Scientist: The target is PTS sugar transporter subunit IIA from Pediococcus acidilactici.

Target sequence: MESLVDSYAIWNLNSHSKEELFEEVAKFLDENHLISERQDLFRELNQRENLGSTMIDDLIAAPHAQSNIFAKNVVIFVSLEDAVELWDGSSAAQYFIFCCLREDITLPAAKQISKILKSFIKDEVKKSLYLGDRELIEKIISG

Starting minibinder sequence: MKITEEEKKFRILNVMFDFAMMIRLREYKPRNKEEFLKFMYEFLKDDVFSPDFLKAALVKIYEGRRKKLEEYFRRVRAQ

All structures and binding outcomes here are computed predictions, not measurements.

Does R11→K + I12→L hurt or help binding? In the binder's first helix, R11 rests on target M55 and I56, and I12 on target I56, L117, K118 and I121.

Colleague: Neither, by prediction, so the start remains the running best. Both new side chains lose target I56 but keep their other partners. Keeping one position positive and the other hydrophobic probably preserves enough of the fit.

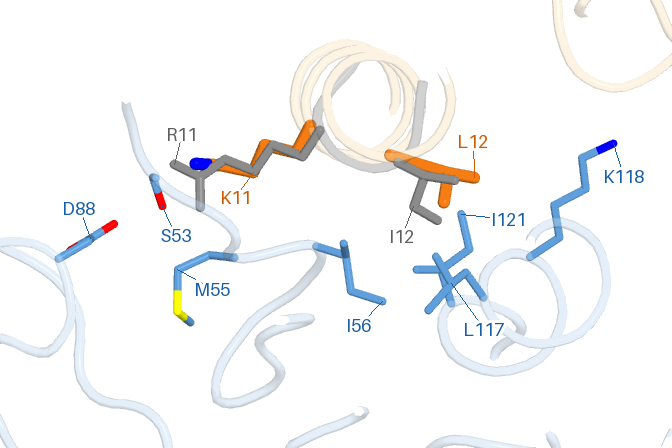
R11→K + I12→L, with old side chains in gray, new ones in orange, and target residues including M55, I56, L117 and I121 in blue. Dashes in these pictures mark polar contacts in a single prediction; the text counts only contacts that most of the models share.

Scientist: Binder D18 forms a salt bridge with target R48 and both touches and hydrogen-bonds to target H64. What consequence does D18→S have?

Colleague: Predicted binding becomes weaker. The mutant cannot be placed reliably on the target, so its contacts are unknown. Serine is shorter and uncharged, and presumably cannot replace the carboxylate.

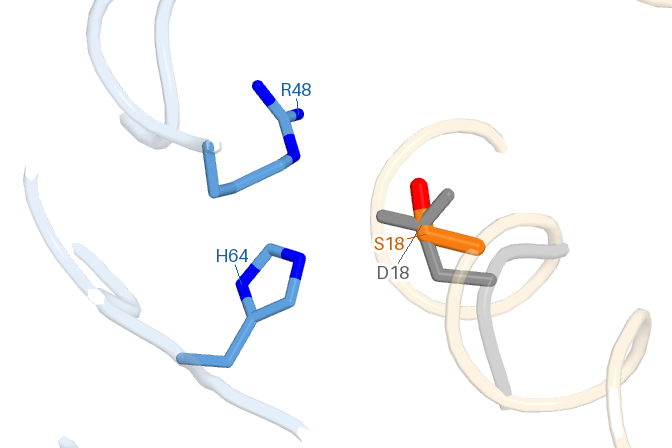
D18→S beside target R48 and H64.

Scientist: Is R11→F harmful or helpful, where the binder's arginine lies along target M55 and I56?

Colleague: Harmful, in the prediction, and no trustworthy bound arrangement emerges. A rigid aromatic ring may fit poorly where the flexible chains of arginine and lysine are accepted.

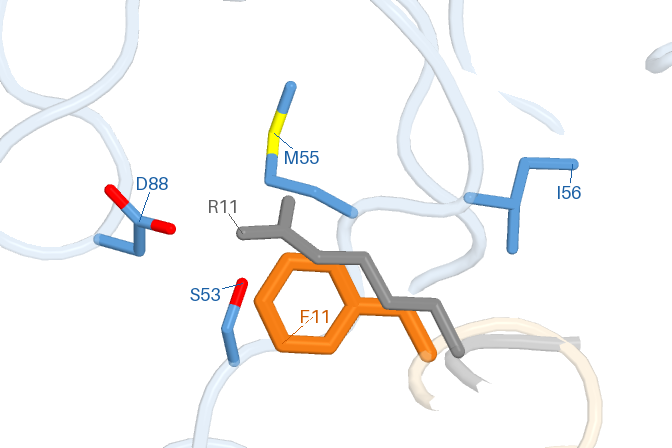
R11→F near target S53, M55, I56 and D88.

Scientist: Binder E5, early in the first helix, sits near the similarly negative target D123. Does E5→D hurt or help?

Colleague: It is predicted to do neither. The shorter aspartate makes no lasting contact with the target, which suggests that any repulsion it relieves is minor.

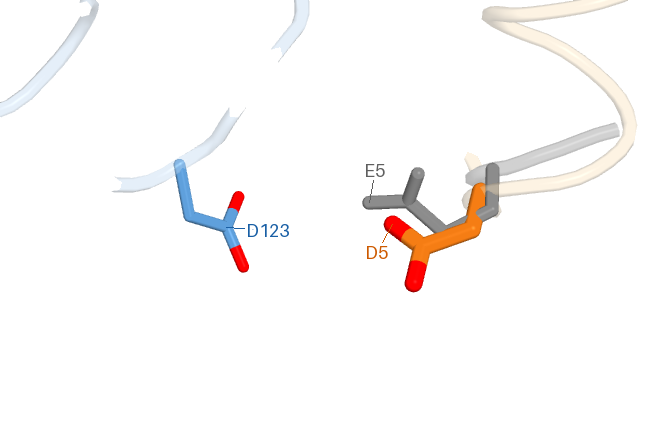
E5→D near target D123.

Scientist: Binder I3, in the opening loop, leans on target D57 and D58. What does I3→H do to binding?

Colleague: Modelled binding is essentially unchanged. Histidine hydrogen-bonds to target D58, while binder K8 loses its salt bridge to target D123. The two changes may offset each other.

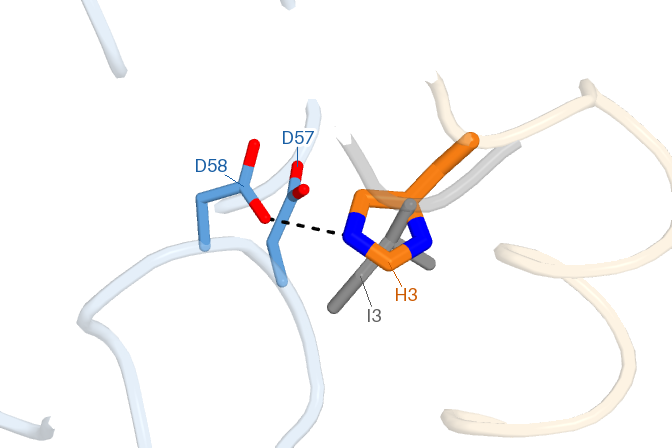
I3→H beside target D57 and D58.

Scientist: Is K8→R + I23→A harmful or helpful? Binder K8 forms salt bridges with target D57 and D123, near the positive target K126. Farther along the first helix, I23 touches target L107.

Colleague: Very helpful, by prediction, and this mutant becomes the running best. R8 keeps both salt bridges, lies against target I121 and hydrogen-bonds to its backbone. A23 touches target I105 as well as L107. Binder K9, I12 and R24 also gain contacts with target I121, F120 and L107, respectively. Alanine may let the helix settle closer while arginine offers more hydrogen-bond donors, but the pair does not separate their contributions.

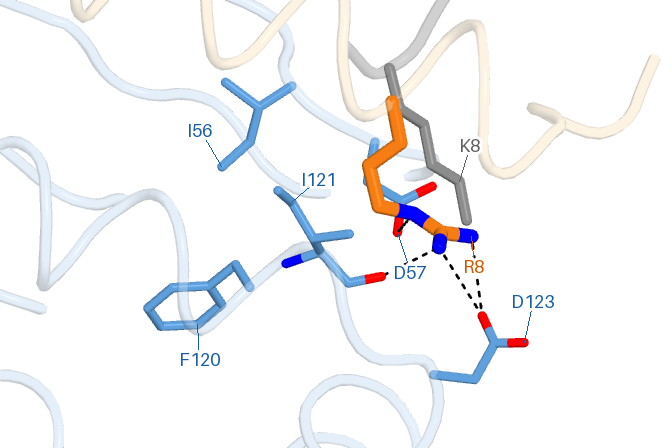
K8→R among target I56, D57, F120, I121 and D123.

Scientist: Binder I12 now nestles among target I56, L117, K118, F120 and I121. Does I12→A hurt or help?

Colleague: It hurts predicted binding. Alanine reaches only target I121, and binder R8 and K9 lose their hold on that residue. A few contacts appear elsewhere, but a methyl group seems too small for this largely hydrophobic patch.

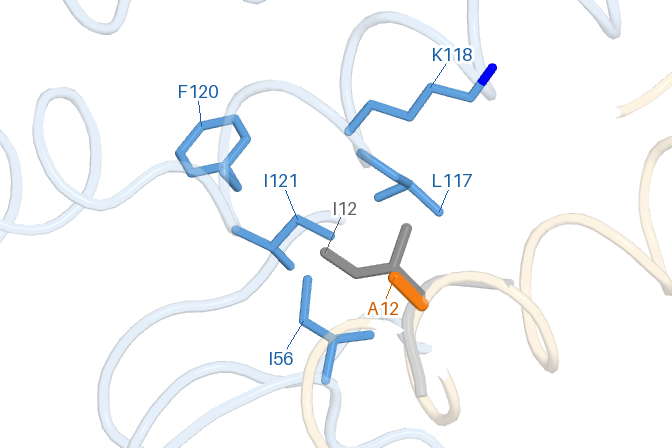
I12→A among target I56, L117, K118, F120 and I121.

Scientist: What consequence does D18→N have, given the binder aspartate's links to target R48 and H64?

Colleague: Binding is expected to weaken. Asparagine keeps the hydrogen bond to target H64 but loses the packing against it and the salt bridge to target R48. Since it is about the size of aspartate, and serine also fares worse, the negative charge probably matters.

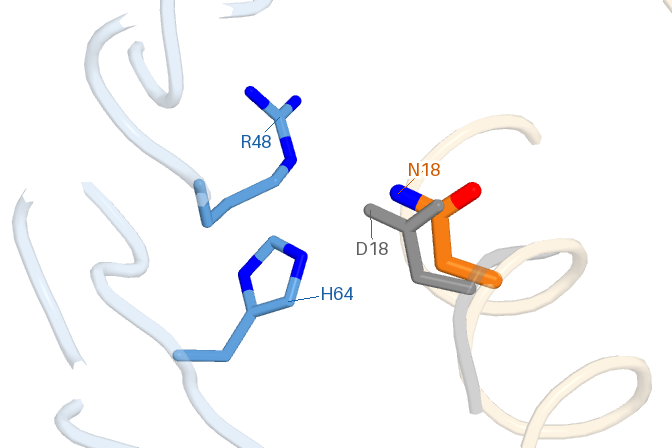
D18→N beside target R48 and H64.

Scientist: Binder M16 lies against S114 and K118 on a target helix. Is M16→H harmful or helpful?

Colleague: Very harmful to the modelled complex. Histidine keeps both contacts, adds target L117 and hydrogen-bonds to target S114. Elsewhere, binder I3 and R8 lose hydrogen bonds to target D58 and I121, and binder K9 leaves target I121. The local contacts do not explain so large a drop, though a rigid polar ring may sit less comfortably than flexible methionine.

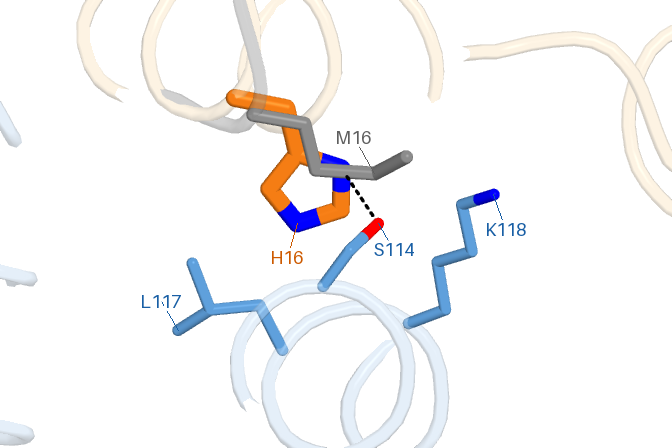
M16→H against target S114, L117 and K118.

Scientist: Binder R24, late in the first helix, touches target L107. Does R24→I hurt or help?

Colleague: It helps in the prediction and joins the running best. Isoleucine keeps target L107, which binder E27 and Y28 now touch too. Binder M16 gains target L117, although I12 loses target K118 and I3 its backbone hydrogen bond to target D58. Removing the long, charged arginine may let this end of the helix gather around the leucine.

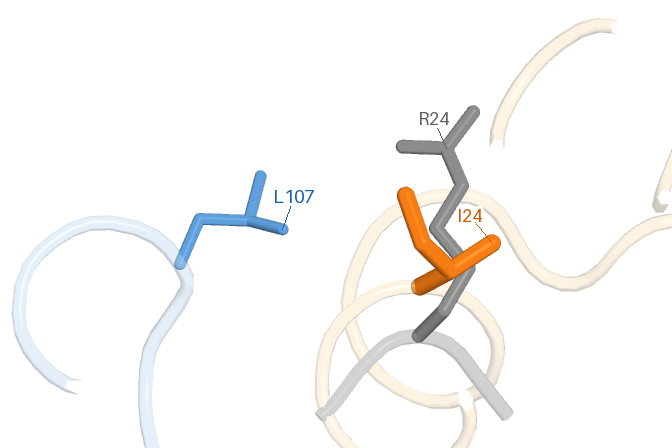
R24→I beside target L107.

Scientist: With that isoleucine resting on target L107, what follows from I24→N?

Colleague: Predicted binding stays about the same, so I24 is kept. Asparagine only grazes target L107, and binder F19 gains a contact with target S114. The earlier gain may therefore owe more to losing arginine than to adding a hydrophobic side chain.

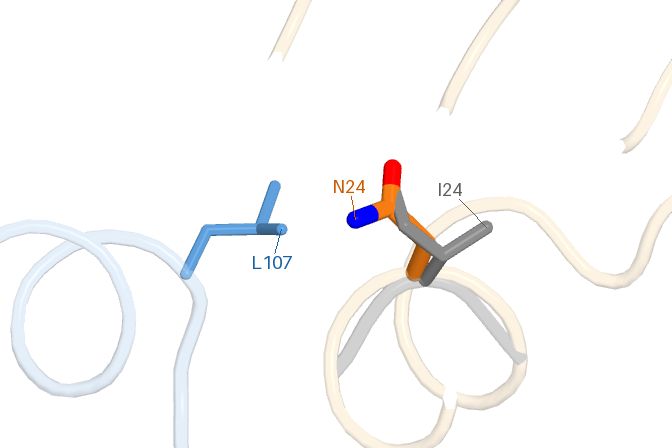
I24→N beside target L107.

Scientist: Binder F19 reaches from the first helix to target H64, C99, L101, I113 and L117. Is F19→V harmful or helpful?

Colleague: Helpful, as modelled, and V19 enters the running best. Valine touches target L101, A110 and I113, while binder A23 lies against target T106 as well as I105. Despite its wider reach, the ring may hold the helix slightly away from that target loop.

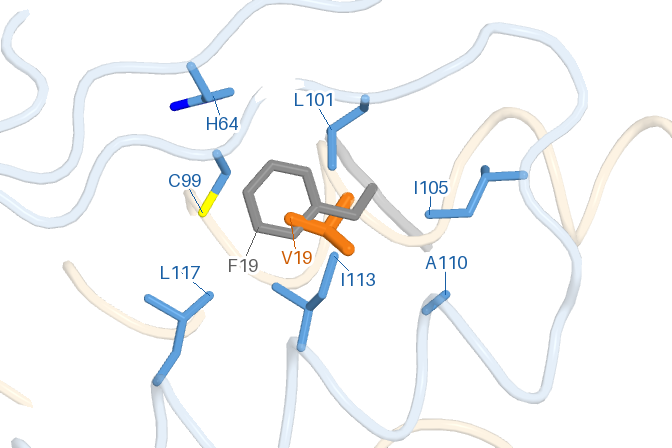
F19→V among target H64, C99, L101, A110, I113 and L117.

Scientist: Does R11→L + V19→P hurt or help? Binder R11 contacts target M55 and I56, and V19 contacts target L101, A110 and I113.

Colleague: Neither, by prediction. Leucine keeps only target I56 and proline only target L101. Binder A23 loses target T106, and R26 loses hydrogen bonds to the backbone of target D104 and I105. Proline also tends to strain a helix, so this tolerance is unexplained, though it fits a preference for compact residues at binder position 19.

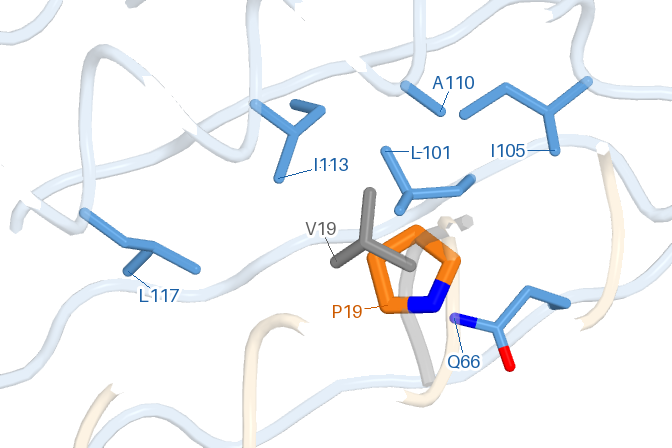
V19→P near target L101, I105, A110 and I113.

Scientist: Binder K9, in the first helix, and V48, in a loop, both touch target I121. What consequence does K9→L + V48→I have?

Colleague: Little or none for computed binding. L9 just brushes target I121, and I48 contacts target K118 instead, as does binder I12. Binder R8 loses its salt bridge to target D123, and R11 and I12 lose target I56. This region seems able to trade contacts at little cost.

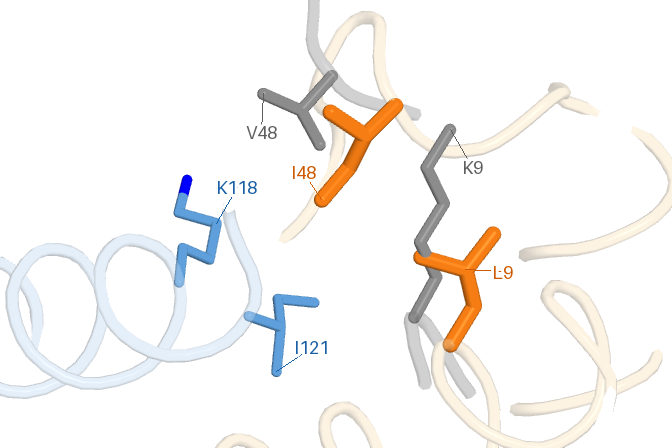
K9→L + V48→I near target K118 and I121.

Scientist: Binder R8 pairs with target D57 and D123 and hydrogen-bonds to the backbone of target I121. Is R8→A harmful or helpful?

Colleague: Roughly neutral in the prediction, so R8 stays. Alanine gives up those bonds and scarcely reaches target I56 and D57, while binder I12 and I24 lose target F120 and L107. Exposed salt bridges compete with water and may add little. That hints that I23→A drives the earlier paired gain, though no mutant tests it alone.

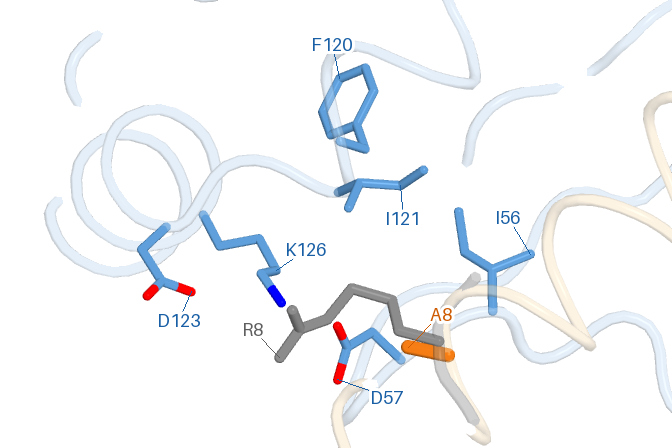
R8→A near target I56, D57, I121 and D123.

Scientist: Binder V15 sits mid-helix against target A62, H64 and L117. Does V15→T hurt or help?

Colleague: Neither, as modelled. Threonine loses target A62 but keeps the other two. Its branched shape resembles valine's, which is probably enough here.

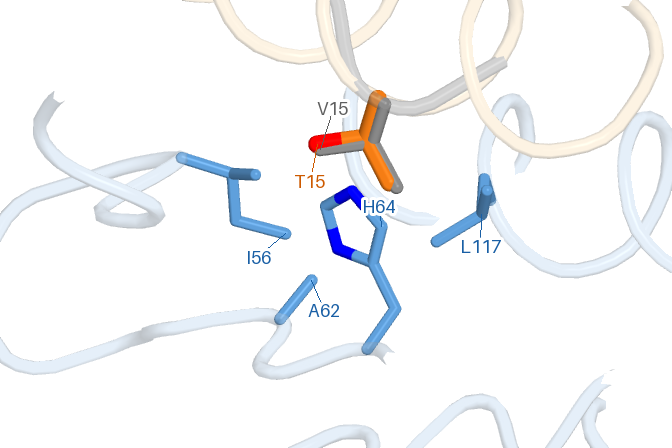
V15→T among target I56, A62, H64 and L117.

Scientist: What does M1→F + R26→K do to binding? Binder M1 skims target D58 and S91. Binder R26 lies on target D104 and hydrogen-bonds to the backbone of target E103, D104 and I105.

Colleague: Expected binding is about unchanged. F1 hardly meets target D58, K26 stays on target D104 without the hydrogen bonds, and binder I12 loses target F120. Water may satisfy that loop backbone about as well as arginine does.

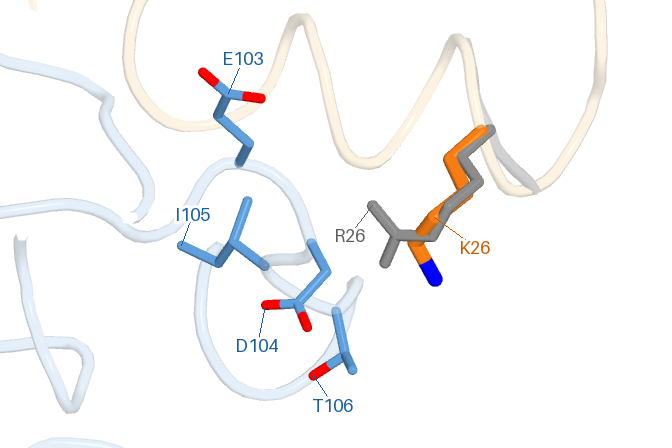
R26→K beside target E103, D104, I105 and T106.

Scientist: Is V19→Y + D46→Q harmful or helpful? Binder V19 touches target L101, A110 and I113, and D46, in a binder loop, forms a salt bridge with target K118.

Colleague: Harmful, by prediction. Tyrosine adds target Q66 and L117 and hydrogen-bonds to target S114, but binder A23 and I24 lose target T106 and L107. Glutamine touches target K118 without the salt bridge. The cost could come from the ring propping the helix away, the missing charge, or both.

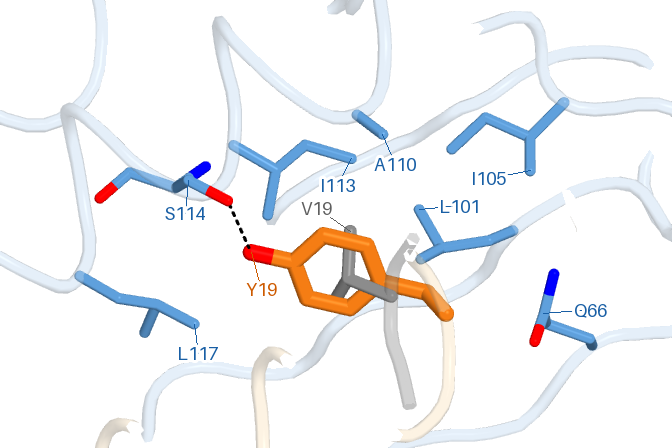
V19→Y among target Q66, L101, A110, I113, S114 and L117.

Scientist: Does V19→F + A23→K hurt or help? Binder V19 meets target L101, A110 and I113, and A23 fits against target I105, T106 and L107.

Colleague: It hurts predicted binding greatly. Phenylalanine regains its former partners, but lysine touches only target L107. Binder I24 loses that leucine, and R26 loses hydrogen bonds to target D104 and I105. Bulk at both positions probably pushes the helix off the loop. Phenylalanine already ranks below valine alone, but lysine's share is not isolated.

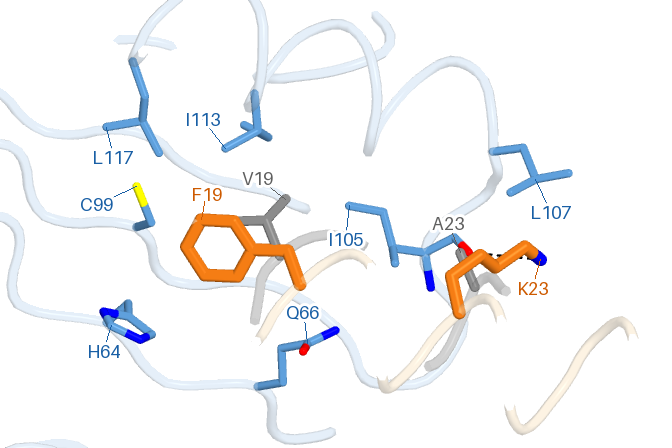
V19→F + A23→K near target H64, C99, I105, L107, I113 and L117.

Scientist: Which design is best overall?

Colleague: The one carrying K8→R + F19→V + I23→A + R24→I. It is predicted to bind far better than the start, with a confidently modelled interface.

Its sequence: MKITEEERKFRILNVMFDVAMMAILREYKPRNKEEFLKFMYEFLKDDVFSPDFLKAALVKIYEGRRKKLEEYFRRVRAQ

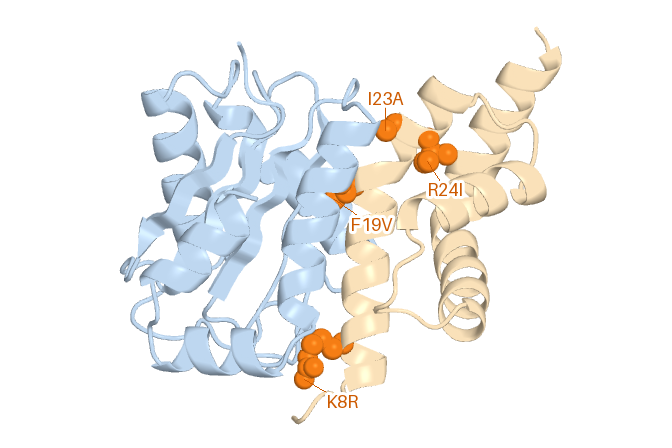
The whole final complex, with the target pale blue, the binder pale orange and side chains that differ from the start as orange spheres.

Scientist: What does this target want from a binder?

Colleague: The predictions favor a first helix that lies close along a largely hydrophobic surface. They favor a sizeable aliphatic residue at binder position 12, against target L117 and I121, methionine at 16, against target S114 and K118, and a negative aspartate at 18, facing target R48 and H64. Compact residues suit binder position 19 and probably 23, beside target L101 to I113, while 24 does better with isoleucine or asparagine than with arginine.

Binder positions 3, 5, 8, 15 and 26 tolerate the substitutions tried, even where salt bridges or hydrogen bonds disappear. The predictions argue against phenylalanine at 11, alanine at 12, histidine at 16 and a neutral residue at 18, and against aromatic bulk at 19, especially alongside a long side chain at 23.